The starting design is a 69-residue minibinder whose two helices lie against a mostly helical surface of a transcriptional regulatory protein from Alphaproteobacteria.

Target sequence: MENNEPNLDAVFHALADPTRRAVLQALVKGEATVSDLAAPHDMGLPAFMKHLSVLEAAGLVKSDKVGRVRTCALDPATMIATERWFEEQRAFWQGRYAQLDDLVAALQGEKK

Starting design: MSKEEKIEILEELILDFTAMIGFAMIKIAFLERRGKDKEDKEMIKRLKEYLKEYRKYRKKAEEALKMLQ

In silico complex, binder last:
């Protein structure tokens, strides 16, 4: 059964890697084959497929196989749902902003 | 809090802000390709404001990490 809302932990994990972010950026332009998505990355296909697996598990990417060709696209349901996700993260991030401000102030006050 | 704990927190914050920046940029691009109505244009504007905030705080975290190293 597919969850209509993004899994925040899975989405966050998926987005923490620059390869996965680059794949998503490429897919904004439209569908692409696995071969086309893998080509600009300096890694073997098994390592690249692990990245795709993480993106699919997070609900960010869908793939469809026709014959021997696997084509990937952004999952539009996940893309549409992200507004609430950003708003929910804002309250969390306001706490993180305060934590960072406190840490910076402490560093500026601490001298050896 | 130890220096090592401060470094770990800062590194995690930098990764988190980087992920948020990346996803906001992807969402903006998606909406710009699709969006022609008022709601999409307003969401793009809001996401650009979020980007500005995330970039500001990532830079602050990066500068703090430099102070510890």
């Amino acid at each position: 059964m597919e969850n209509n809302e993004p899994n925040l932990d899975a989405v966050f994990h998926a987005l923490a890697d620059p390869t996965r972010r680059a794949v998503l950026q490429a897919l904004v332009k439209g569908e692409a084959t696995v071969s086309d998505l893998a080509a600009p990355h300096d890694m073997g296909l098994p390592a690249f497929m692990k990245h795709l697996s993480v993106l699919e598990a997070a609900g960010l990417v869908k793939s469809d196989k026709v014959g021997r060709v696997r084509t990937c696209a952004l999952d539009p349901a996940t893309m549409i749902a992200t507004e609430r996700w950003f708003e929910e993260q804002r309250a969390f991030w306001q706490g993180r902003y305060a934590q960072l401000d406190d840490l910076v102030a402490a560093l500026q006050g601490e001298k050896k | 809090m130890s220096k090592e704990e401060k470094i770990e927190i800062l590194e995690e914050l930098i990764l988190d802000f980087t992920a948020m920046i990346g996803f906001a940029m992807i969402k903006i691009a998606f909406l710009e390709r699709r969006g022609k109505d008022k709601e999409d244009k307003e969401m793009i504007k809001r996401l650009k404001e979020y980007l500005k905030e995330y970039r500001k705080y990532r830079k602050k975290a990066e500068e703090a990490l430099k102070m510890l190293q």

The binder's first helix sets F23 among target L15, L60, M79, T82, W85 and F86, with F17 and M20 against target W93. Its second helix runs past target F86, Y97, L100 and L107, forming salt bridges with E87, R90 and D101 along the way. All structures and binding effects here are predicted, not measured.

Grafting L13W+L15V+A64I onto the starting design leaves its predicted grip on the target about the same. W13 adds target W93 and Q99 to its contacts, I64 reaches target L100, L103 and V104, and position 15 stays peripheral. Binder L10 and F17 lose target L103 and Y97, respectively, which may offset the gains. The edits are dropped.

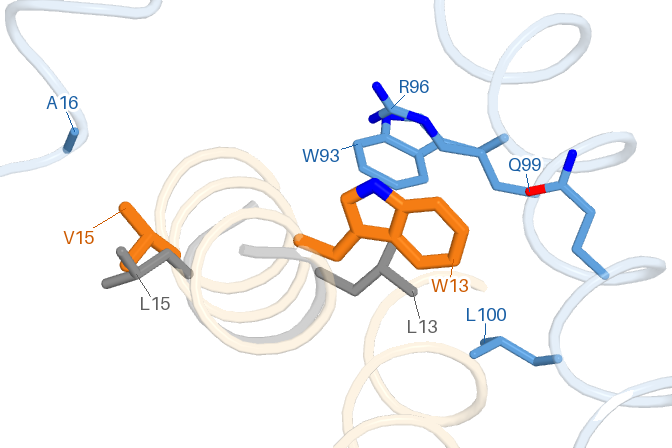
L13W+L15V near target A16, W93, R96, Q99 and L100, with old side chains in gray, new ones in orange and target residues in blue. In every panel, a dashed line is a polar contact in that particular model; the text goes by what most predictions agree on, which may be fewer bonds.

Introduce M67N and what you get is no real shift in predicted binding. The methionine lies against target L107 and Q108, while the shorter, polar asparagine finds no lasting partner. Either that contact contributes little, or a new hydrogen bond from binder E53 to target Y97 compensates. M67 stays.

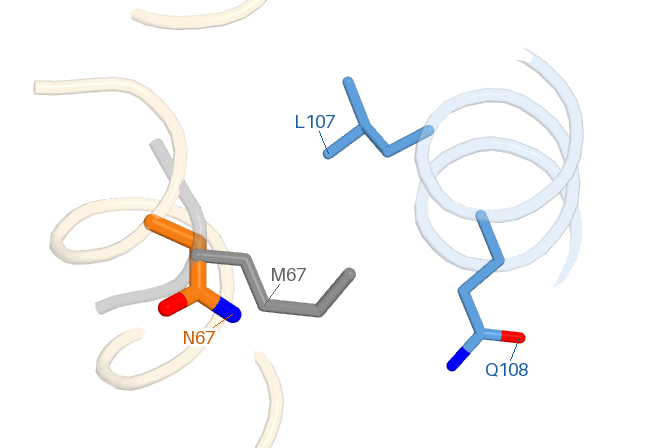
M67N beside target L107 and Q108.

In this model, L10A+L15P+M20Y appears to leave the binder worse at binding the target. The variant cannot be placed reliably, so its contacts are unknown. Alanine could give up the contact with target L103, proline could disrupt the first helix, and tyrosine could crowd target W85, F86 and W93. This step cannot separate those possibilities, and none of its edits is kept.

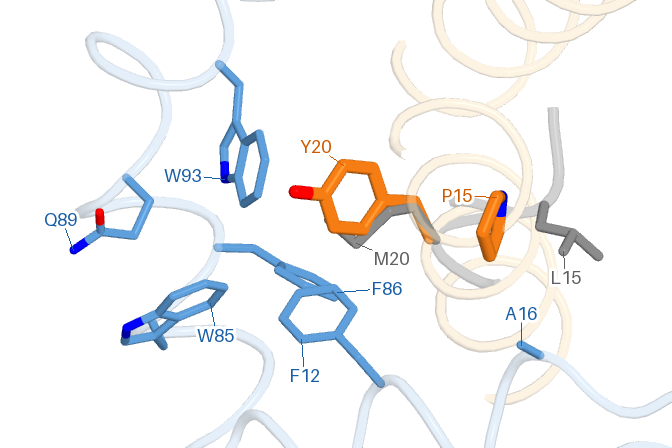
M20Y and L15P with target F12, A16, W85, F86 and W93.

Grafting K6H onto the best design so far, still the starting one, leaves its modelled grip essentially unchanged. Histidine keeps the contact with target L103 but loses lysine's salt bridge to E110, suggesting that this charge pair adds little here. The edit is set aside.

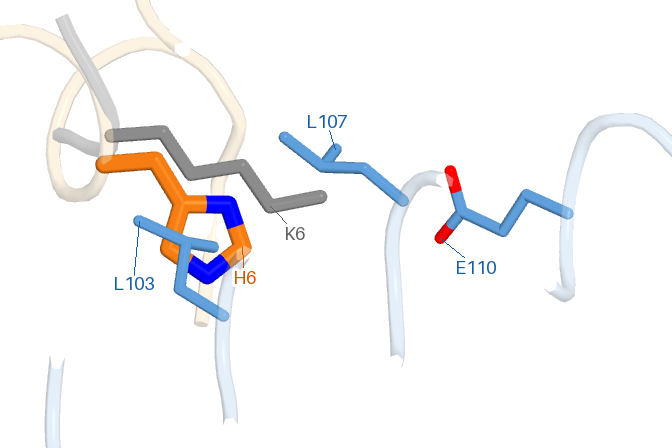
K6H near target L103, L107 and E110.

Introduce A19I and predicted binding stays about level. Alanine meets target L15, and isoleucine extends to F12 and A16 as well. Binder F23, F30 and R34 also gain contacts, with target V11, P76 and I80, respectively. Why the added contact brings no benefit is unclear, and A19 remains.

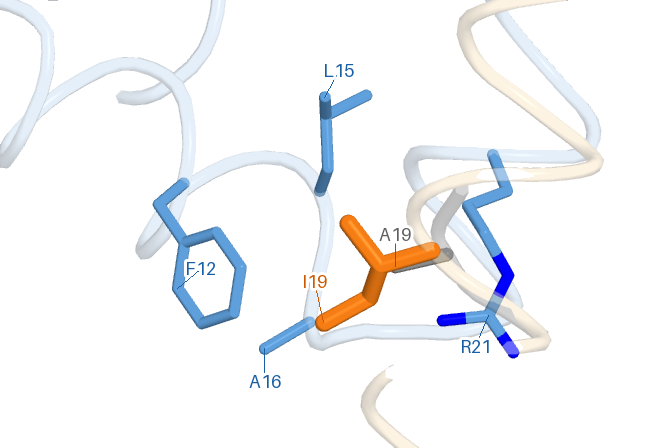
A19I with target F12, L15, A16 and R21.

In this model, M20F+Y57I appears to make a poorer binder, and no dependable bound arrangement emerges. Originally, the flexible M20 fits among target W85, F86 and W93, while Y57 covers target Y97 and L100. A rigid ring may fit badly at position 20, as the tyrosine variant also suggests, but losing the ring at 57 could equally be responsible. Both edits are dropped.

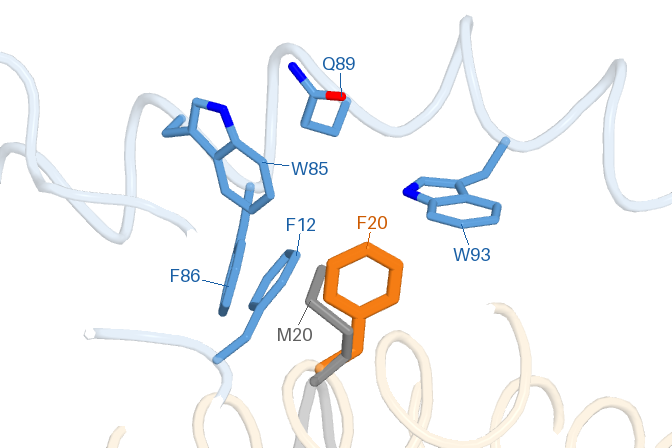
M20F among target F12, W85, F86, Q89 and W93.

Grafting A29Y+F30Q+Y54R onto the best design so far greatly loosens its predicted grip. The original residues rest against target V28, M79 and F86, respectively, and the variant's placement is too uncertain to read. Added bulk at 29, or polar side chains facing hydrophobic surface at 30 and 54, could each do harm. The starting design stands.

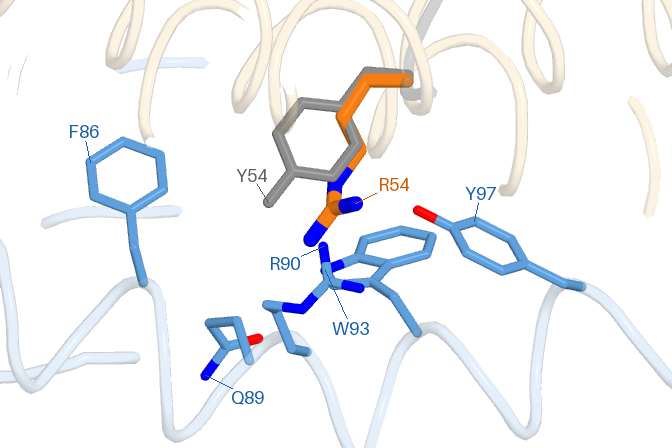
Y54R, with the variant laid onto the earlier design's pose, near target F86, Q89, R90, W93 and Y97.

Introduce K27L+Y50R and what you get is an improvement in predicted binding. L27 gives up lysine's hydrogen bonds to target T82 and the M79 backbone, settling against M79 and E83. R50 trades tyrosine's contacts with target F86, E87 and R90 for salt bridges to E83 and E87, despite the positive R90 nearby. Leucine plausibly suits the methionine and arginine the acidic pair, though neither edit is tested alone. Both carry forward.

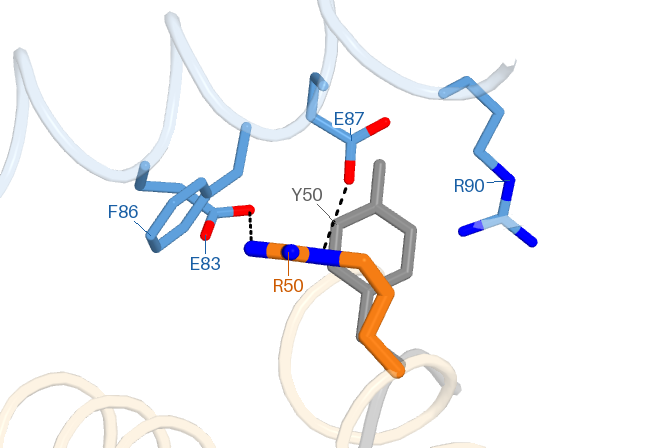
Y50R with target E83, F86, E87 and R90.

In this model, T18E+F30V+R33E appears to weaken binding relative to the new best design. F30, now lying on target L74 and P76, becomes a valine that meets V28 instead. E33 loses arginine's hydrogen bond to the backbone of target K29, and position 18 only grazes target R21 either way. Binder R50 also loses its salt bridge to target E83. Any of these losses may contribute, and the edits are discarded.

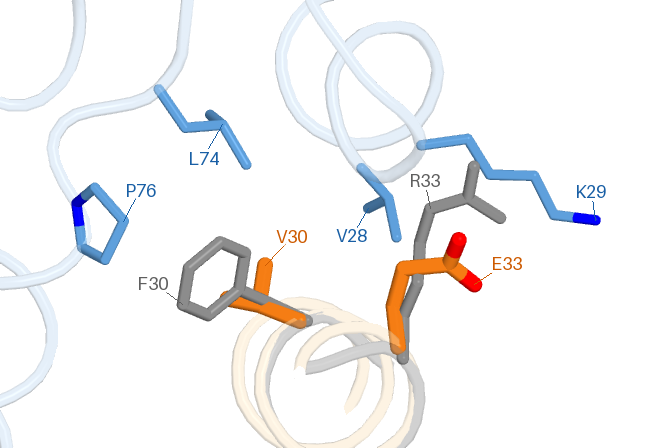
F30V+R33E near target V28, K29, L74 and P76.

Grafting F30A alone onto the best design so far loosens its computed grip. Alanine hardly reaches target L74 and loses P76. Farther along the helix, binder F17 and M20 come off target W93, although binder L27 and L31 pick up target I80. The large ring probably helps seat the whole helix, and F30 is retained.

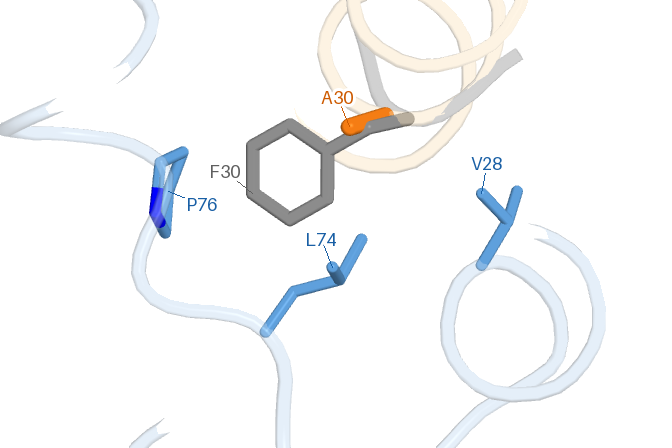
F30A beside target V28, L74 and P76.

Introduce L47F and the result is a decline in predicted binding. Both side chains touch target E83, but with phenylalanine present, binder R50 loses its salt bridge to that residue. The ring may disturb the local arrangement, though the contacts offer only a partial explanation. L47 stays.

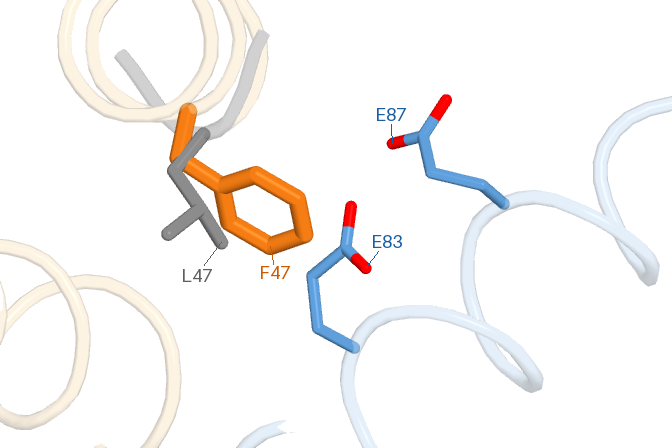
L47F near target E83 and E87.

In this model, I9F appears to leave the binder far better at binding the target. Isoleucine only brushes target Q99, whereas phenylalanine lies across Q99, L100 and L103. The longer ring likely buries hydrophobic surface that isoleucine cannot reach. The gain comes despite losses elsewhere, including the salt bridge from binder D16 to target R96, and F9 joins the best design so far.

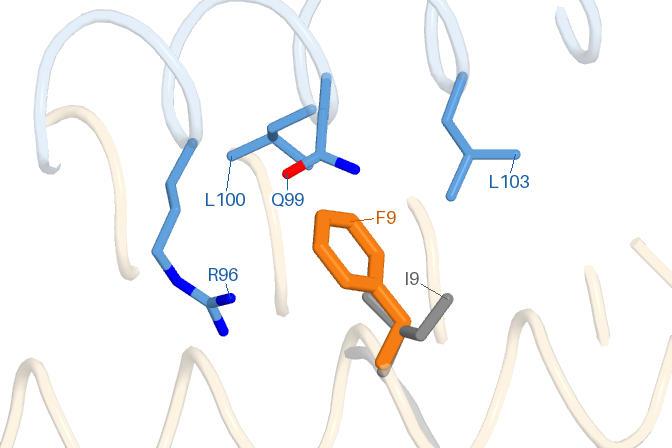
I9F with target R96, Q99, L100 and L103.

Grafting F23Y+R50I onto that design sharply loosens its predicted grip. Y23 stays in much the same pocket and adds a hydrogen bond to target T82. I50 loses the salt bridges to target E83 and E87 and scarcely reaches the surface, while binder F9 slips off target L100. Losing the charge pairs is a plausible cause, but burying a hydroxyl may also be costly. Neither edit is kept.

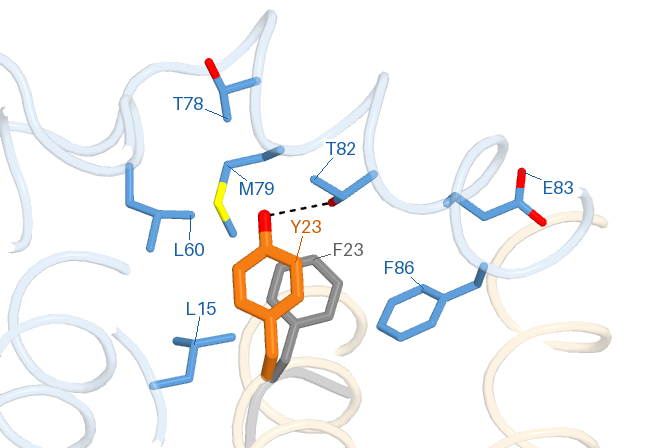
F23Y among target L15, L60, M79, T82 and F86.

Introduce K6R+E12D+F17L and what you get is stronger predicted binding. R6 keeps target L103 and makes a salt bridge to E110, which K6 no longer forms in the preceding design. D12, like the glutamate before it, only skims target R96, and L17 holds target W93 while releasing Y97. Binder D16 regains its salt bridge to target R96, and binder R46 replaces R50 in pairing with target E87. Better charge pairing may explain the gain, but no single edit can be credited. All three carry forward.

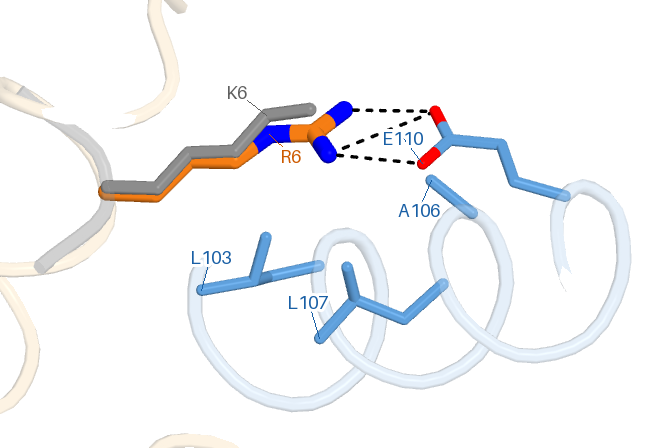
K6R near target L103, A106, L107 and E110.

In this model, D16A+L27Q+A64L appears to leave the binder far worse at binding the target. Binder A16 touches target W93 but cannot pair with R96, and Q27 loses leucine's hold on target M79 and E83. L64 gains target L100, V104 and L107, while binder F9 loses target L103. The losses along the first helix seem to outweigh the added contact, and the edits are dropped.

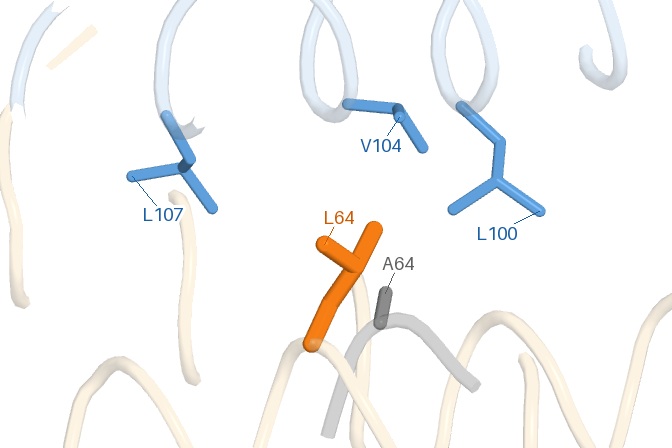
A64L beside target L100, V104 and L107.

Grafting M20I+M25E onto the best design so far leaves its expected grip much as it is. I20 keeps target F86 and W93 but loses F12, and position 25 has no consistent target partner before or after. Binder R50 switches its salt bridge from target E83 to E87, so the E83 pairing itself seems dispensable. The edits are not adopted.

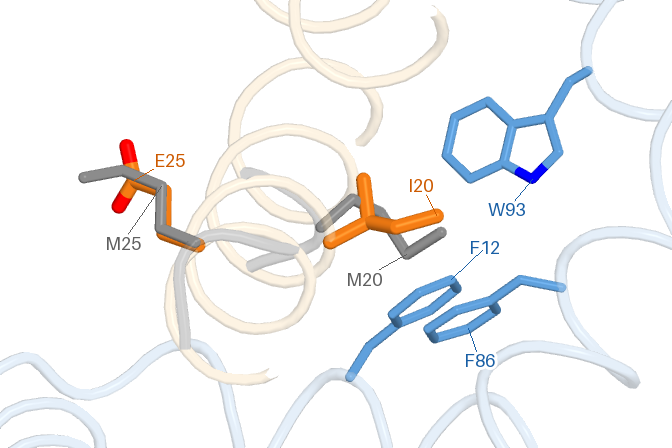
M20I+M25E with target F12, F86 and W93.

The best design overall carries K6R+I9F+E12D+F17L+K27L+Y50R. It is predicted to bind far better than the starting design, and its interface is modelled with confidence.

Final design: MSKEERIEFLEDLILDLTAMIGFAMILIAFLERRGKDKEDKEMIKRLKERLKEYRKYRKKAEEALKMLQ

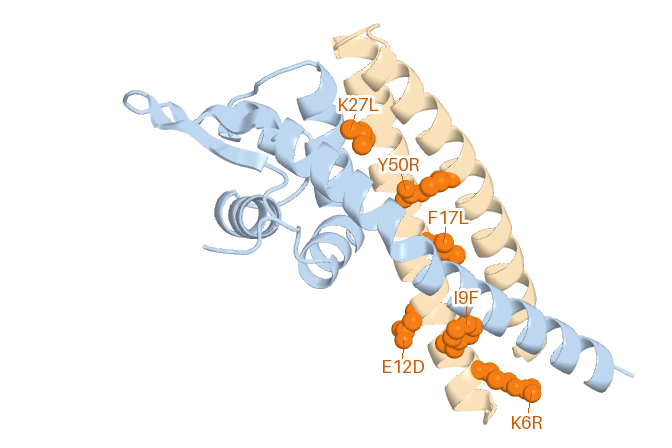
The whole final complex, with the target in pale blue, the binder in pale orange and side chains that differ from the start as orange spheres.

The predictions favor a row of hydrophobic side chains along the binder's first helix. The clearest evidence, from single edits, supports phenylalanine at 9 against target Q99, L100 and L103, and at 30 against target L74 and P76. Between them, the favored design sets F23 among target L15, M79, T82 and F86, with leucine at 27 against target M79 and at 17 against target W93. Methionine or isoleucine serves at 20. Around this core, combined edits point to complementary charges: arginine at 6 for target E110, aspartate at 16 for target R96, and arginines at 46 and 50 for target E83 and E87.

The predictions disfavor shrinking binder F30 or putting phenylalanine at 47. Less certainly, because the edits come in groups, they argue against a ring at 20, proline within the first helix, tyrosine at 23, glutamine at 27, replacing the tyrosines at 54 and 57, and removing the charge at 16 or 50. Extra contact alone is not enough, since larger side chains at 13, 19 and 64 touch more of the target in variants with no predicted gain.